The surface this binder covered was a set of strands and adjoining loops on a ubiquitin-like domain-containing protein from jawed vertebrates, with exposed hydrophobic side chains bordered by polar ones. The binder was a nanobody, numbered here sequentially along its chain. All structures and binding changes below were computed, not measured.

Target: MGRTYQVSVIGMQGEKKTIDVANSEEEFNNMTVEKFKKKLAEKLPQEASDLSALRLLYTSKQLNDTDKFSDHGIKDKAIICIIIRLPGGR

Starting nanobody: EVQLQASGGGLVQAGGSLRLSCAASRSNSDIFFMGWYRQAPGKQRELVASIIGDDFTYYPDSVKGRFAISRDNAENTVYLQMNSLKPEDTAVYYCNTRLYGNDEFWGQGTQVTVSS

The two are predicted to dock like this:
Amino acid sequence: MGRTYQVSVIGMQGEKKTIDVANSEEEFNNMTVEKFKKKLAEKLPQEASDLSALRLLYTSKQLNDTDKFSDHGIKDKAIICIIIRLPGGR
Amino acid sequence: EVQLQASGGGLVQAGGSLRLSCAASRSNSDIFFMGWYRQAPGKQRELVASIIGDDFTYYPDSVKGRFAISRDNAENTVYLQMNSLKPEDTAVYYCNTRLYGNDEFWGQGTQVTVSS
Repeated sequence: MGRTYQVSVIGMQGEKKTIDVANSEEEFNNMTVEKFKKKLAEKLPQEASDLSALRLLYTSKQLNDTDKFSDHGIKDKAIICIIIRLPGGR
Repeated sequence: EVQLQASGGGLVQAGGSLRLSCAASRSNSDIFFMGWYRQAPGKQRELVASIIGDDFTYYPDSVKGRFAISRDNAENTVYLQMNSLKPEDTAVYYCNTRLYGNDEFWGQGTQVTVSS
């Protein structure tokens, strides 16, 4: 009997979406950034079609693919920023 | 609740510059997104600059290279430097912020008028 743990993602243009991450605290705390990016690609294919260009920030810190949510203190209902780095530009 | 105070608007000749300021009433540790929008008469409000963290910035093509957003964490203030201004930049400029609690806040607008 678990509950849904969620985060919200917001892009550079101010668009915001809520993403279900896990159904237990243990699964949520052990969620890796890499695995979460794959969830984003499934749920937001327009925003996350190129995982190699996708960057995530939490509290102004860029997240590494091998990090866990718990490594950064990411809690239920946290907000994560999505940055898409385009070729040759900002 | 966050209160936003936007200032720095005014009348300027084409080719000139203005610097807008937007001061937030709360600690910047809760504020993750700050943006500047503008609205000209008869047009929809449009984003002209945004910043996430200290150095991730976005600009639409219409202002890229002319506008620069920056953030002063000690003052909880975001700036918009507007250079090489054109008459089509004439609008009311609004600042916006997003907090971790899903709250969105808007400042009162500041008028920017660019004469030829």

The first mutant combined F to N at position 32 in CDR1 with F to L at position 56 in CDR2. F32 had rested on target I10, I79 and C81, and F56 on target L57 and I83. This variant was predicted to bind less strongly. It could not be placed reliably, though losing two rings from a hydrophobic surface may have been costly.

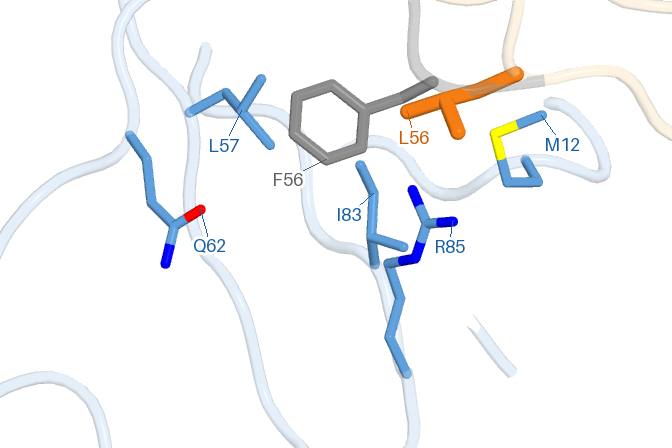
F to L at position 56 near target L57 and I83, with the old side chain gray, the new one orange and target residues blue. Throughout, dashed lines are the polar contacts of just the one model drawn; the text goes by what most predictions agree on, which may be fewer bonds.

Next came L to F at position 99 and G to S at position 101, two CDR3 residues that grazed target I79. Predicted binding was enhanced, and this became the working design. F99 still only grazed I79 and S101 made no lasting contact, so the contacts did not explain the gain.

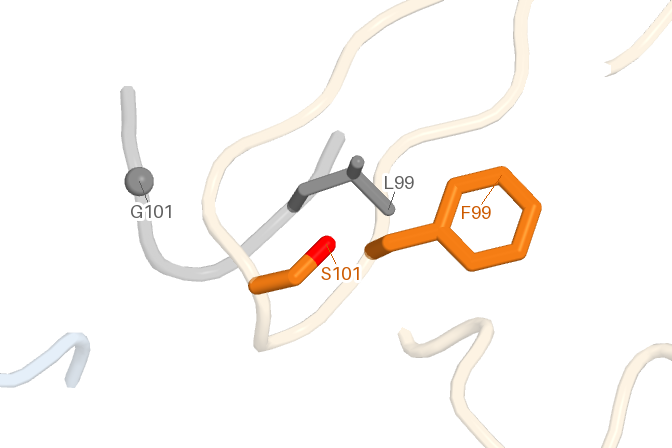
L to F at position 99 and G to S at position 101, with no target residue close enough to draw.

D to G at position 103 removed a CDR3 charge that had no stable partner on the target. The mutant was predicted to bind much like the working design and was not kept. Glycine made no steady contact either.

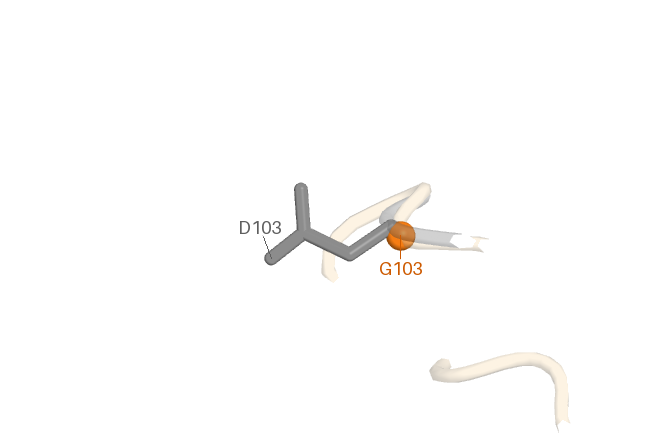
D to G at position 103, with no target residue close enough to draw.

I to L at position 52 in CDR2 was paired with R to Q at position 98 in CDR3. I52 had touched target M12 and C81, while R98 hydrogen-bonded to the backbone of target G14. This mutant was computed to bind less tightly than the working design. It had no dependable pose to explain why.

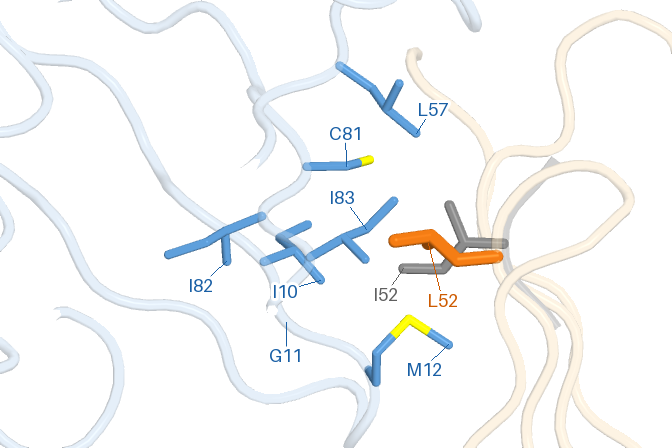
I to L at position 52, near target I10, M12, C81 and I83.

F to W at position 56 came with Y to D at position 59, both in CDR2. F56 had covered target M12, L57 and I83, while binder Y59 had no regular contact. The edits left predicted affinity about unchanged and were dropped. W56 kept M12 and I83 but lost L57, suggesting that a larger ring added little.

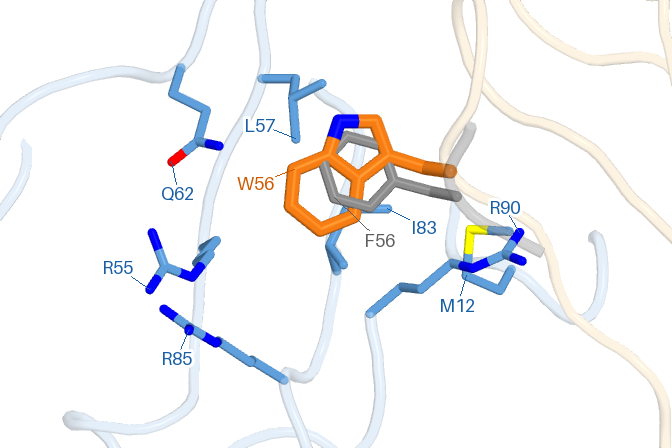
F to W at position 56, near target M12, L57 and I83.

F to A at position 32 removed the ring lying on target I10, I79 and C81. This binder was expected to engage the target more tightly and became the working design. A32 hardly reached I79 and C81, but binder F33 and R98 now touched I10, and binder Y100 met the target's Y58. The ring had perhaps kept its neighbors from settling in.

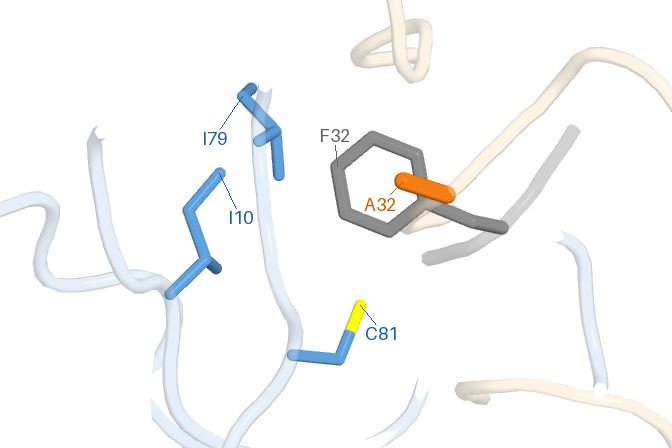
F to A at position 32, beside target I10, I79 and C81.

The next mutant had S to N at both positions 50 and 101. S50 in CDR2 had hydrogen-bonded to the backbone of target M12, and S101 had brushed target K77. The variant was predicted to bind less strongly. Both contacts survived, leaving no clear cause, although asparagine may have been a tight fit at 50.

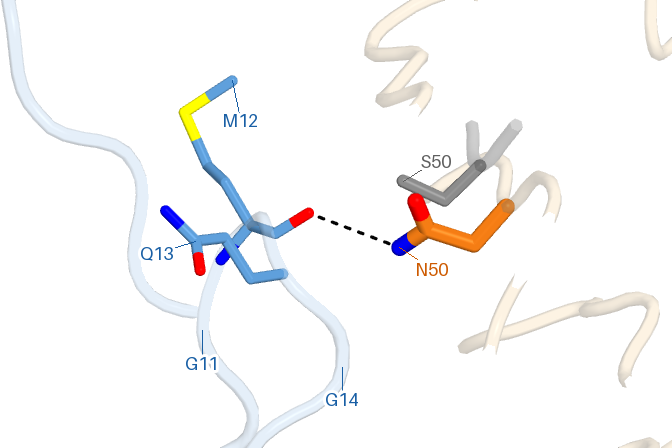
S to N at position 50, near target G11 through G14.

S to G at position 50 and Y to L at position 58 altered the serine bonded to target M12 and a CDR2 ring lying on target M12 and Q13. Computed binding was greatly diminished. L58 kept both contacts and binder D54 gained a hydrogen bond to target S60, but G50 lost its bond and binder I52 left target I83. The missing hydroxyl and smaller side chain at 58 could both have mattered.

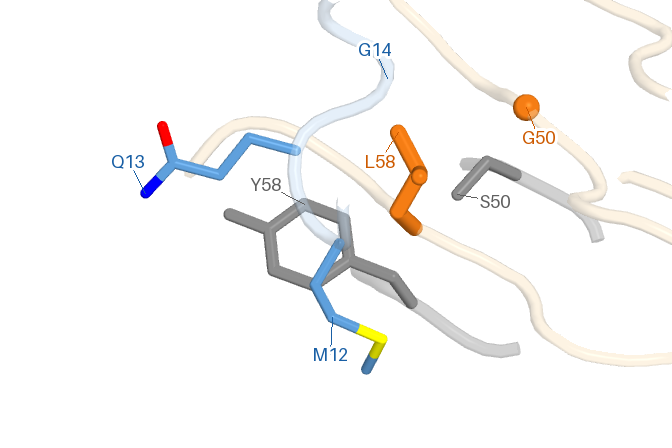
Y to L at position 58 and S to G at position 50, near target M12, Q13 and G14.

G to L at position 53, where CDR2 skimmed target S60, accompanied Y to R at position 58, over target M12 and Q13. The result was a weaker predicted binder than the working design. L53 reached target L57 and S60, and R58 kept the tyrosine's partners. Contacts alone did not account for the loss, though arginine may have covered methionine less well than a ring.

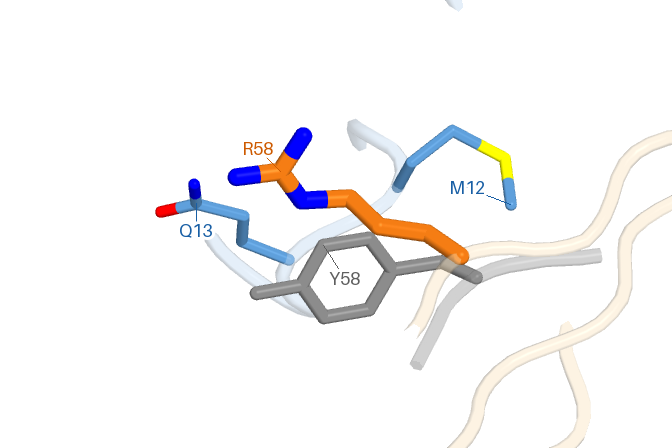
Y to R at position 58, beside target M12 and Q13.

A to Y at position 32, barely in reach of target I79 and C81, came with Y to F at position 100 in CDR3. Y100 had lain against target Y58, T59 and C81 and hydrogen-bonded to the backbones of target S60 and I79. The mutant was predicted to bind far less tightly. Y32 covered target I10, I79 and C81, while F100 kept only T59, and binder N102 lost its bond to target K77. Restored bulk at 32, the lost hydroxyl at 100, or both may have displaced CDR3.

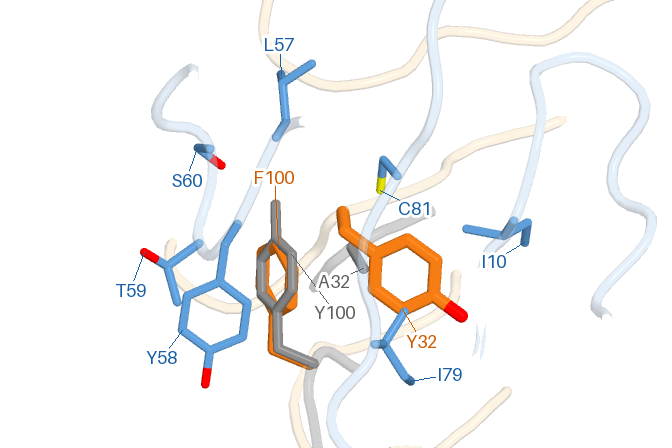
Y to F at position 100 and A to Y at position 32, near target I10, T59, S60, I79 and C81.

I to W at position 52 was combined with T to V at position 57 in CDR2. I52 had sat against target M12, C81 and I83, and T57 had grazed M12. These edits sharply lowered predicted affinity. W52 touched target I10 and C81, V57 made no steady contact, and binder F33 and F56 lost I10 and M12 respectively. Tryptophan was plausibly too large for this spot.

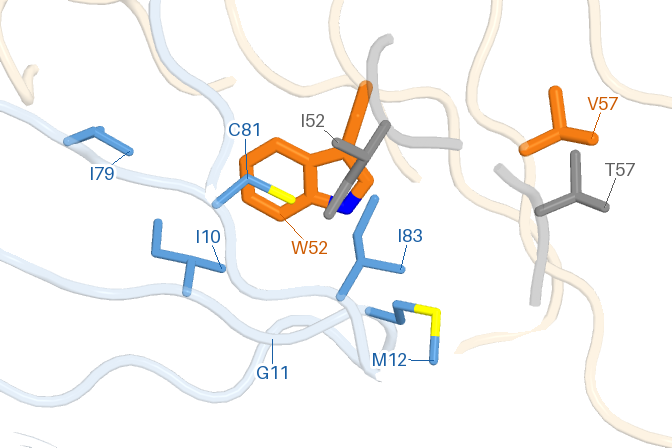
I to W at position 52 and T to V at position 57, near target I10, M12, C81 and I83.

S to V at position 50 alone replaced the hydroxyl bonded to the target's M12 backbone. This binder was expected to hold the target much less tightly. No reliable pose emerged, but valine's branched side chain cannot form that bond and may also have crowded the site.

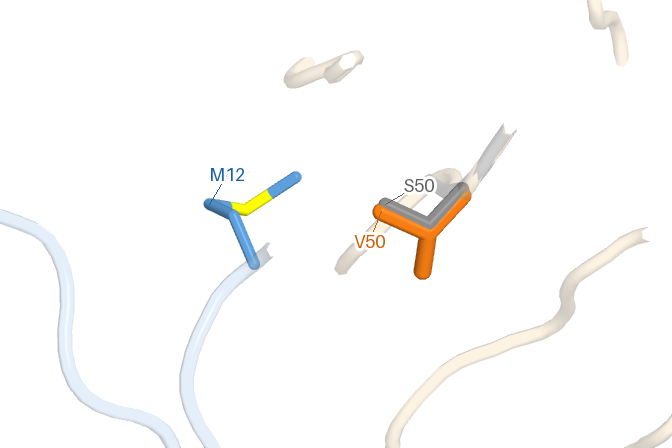
S to V at position 50 beside target M12, with the mutant laid onto the earlier design's pose.

S to L at position 50 and Y to H at position 100 changed the residue bonded to target M12 and the ring against target Y58, T59 and C81. The variant was predicted to bind far less strongly. Its placement was uncertain, although leucine may have shared valine's problem.

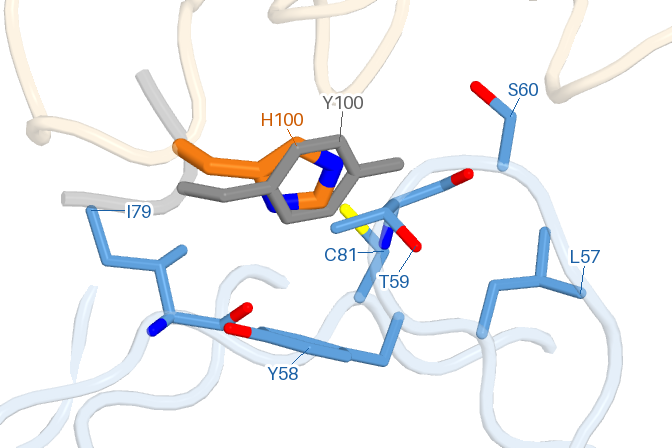
Y to H at position 100, near target Y58, T59, S60 and C81.

F to W at position 33 enlarged a CDR1 ring resting on target I10 and G14. Predicted binding was roughly preserved, and the edit was not kept. W33 retained both contacts and added hydrogen bonds to the backbones of target G11 and M12, perhaps only repaying the cost of displacing water.

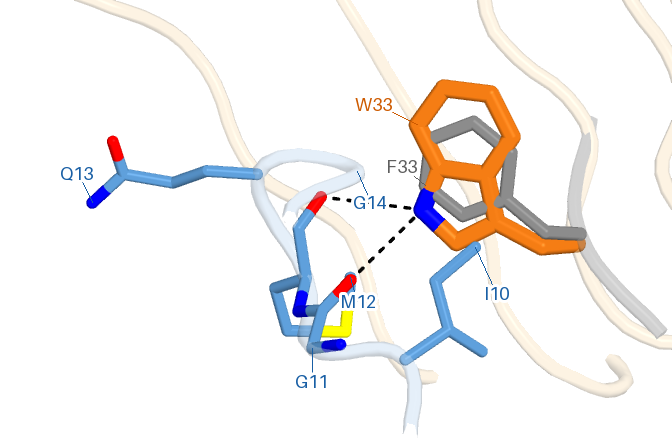
F to W at position 33, alongside target I10 through G14.

F to R at position 33, over target I10 and G14, came with S to P at position 50, the serine bonded to target M12. This was a weaker binder by prediction. R33 bonded to the M12 backbone but left I10, while P50 merely touched M12. Binder R98, Y100 and N102 lost bonds to the target backbone, and R98 lay near target K16, where like charges may have repelled.

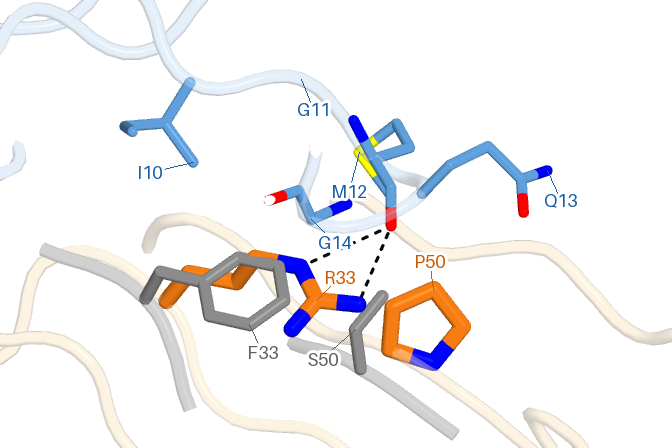
F to R at position 33 and S to P at position 50, near target I10, M12 and G14.

I to L at position 52 and R to Q at position 98 were then tried again, now with alanine at 32. I52 had touched target M12, C81 and I83, and R98 target I10 and G14. The mutant was computed to bind far more tightly and became the working design. L52 added target I10 and G11, Q98 hydrogen-bonded to target K16, and binder D54 bonded to target S60. Leucine seemed to fill the patch better and neutral glutamine to suit the lysine, though neither was tested alone. Since this pair had fared worse with F32 present, removing that ring probably made room for the new fit.

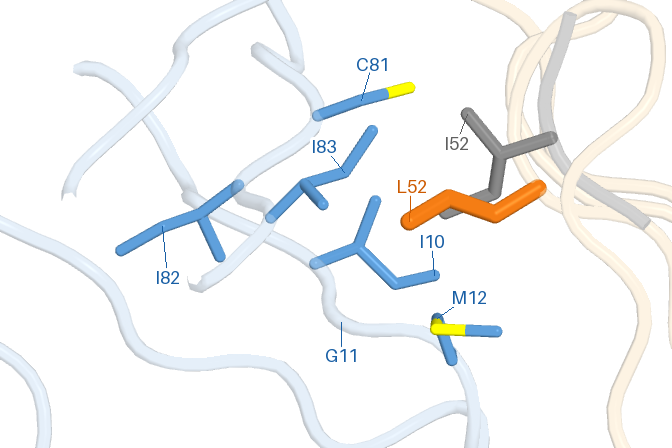
I to L at position 52, among target I10, G11, M12, C81 and I83.

Y to T at position 100 shortened the side chain lying on target Y58, T59 and C81. The edit lowered predicted affinity. T100 kept target Y58 and the backbone bond to target I79 but lost T59 and C81, and binder L52 left target I10. New contacts elsewhere apparently could not replace the ring's reach.

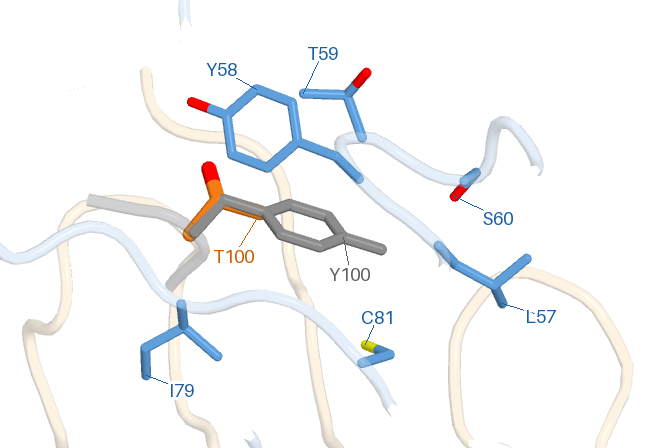
Y to T at position 100, near target Y58, T59, I79 and C81.

The best design overall, predicted to bind far better than the start and with a confidently modelled interface, carried A32, L52, Q98, F99 and S101: EVQLQASGGGLVQAGGSLRLSCAASRSNSDIAFMGWYRQAPGKQRELVASILGDDFTYYPDSVKGRFAISRDNAENTVYLQMNSLKPEDTAVYYCNTQFYSNDEFWGQGTQVTVSS

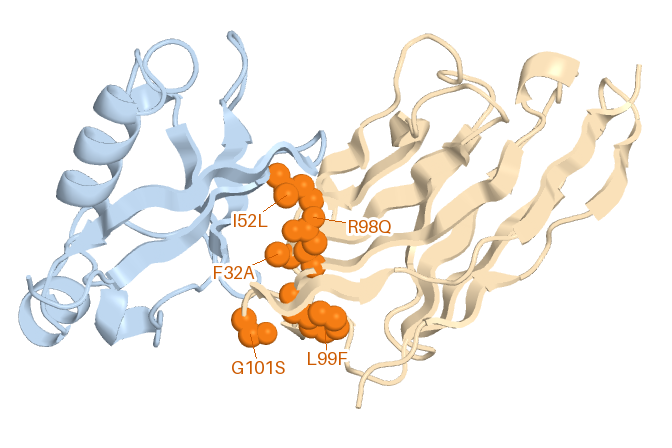
The final complex, with the target pale blue, the binder pale orange and side chains that differ from the start as orange spheres.

The predictions favored a snug hydrophobic fit over target I10, M12, C81 and I83. That meant leucine at binder position 52, together with alanine at 32, flanked by aromatic rings at 33, 56 and 58. Around this center, they favored serine at 50 for the target's M12 backbone, glutamine at 98 for target K16, and tyrosine at 100 for target Y58, T59 and C81.

They argued against bulk at 32, tryptophan at 52, and replacing S50 or Y100, although only valine at 50 and threonine at 100 were tested as lone replacements of those two. Extra contacts did not guarantee better predicted binding, and the same edits could lose or win depending on their neighbors.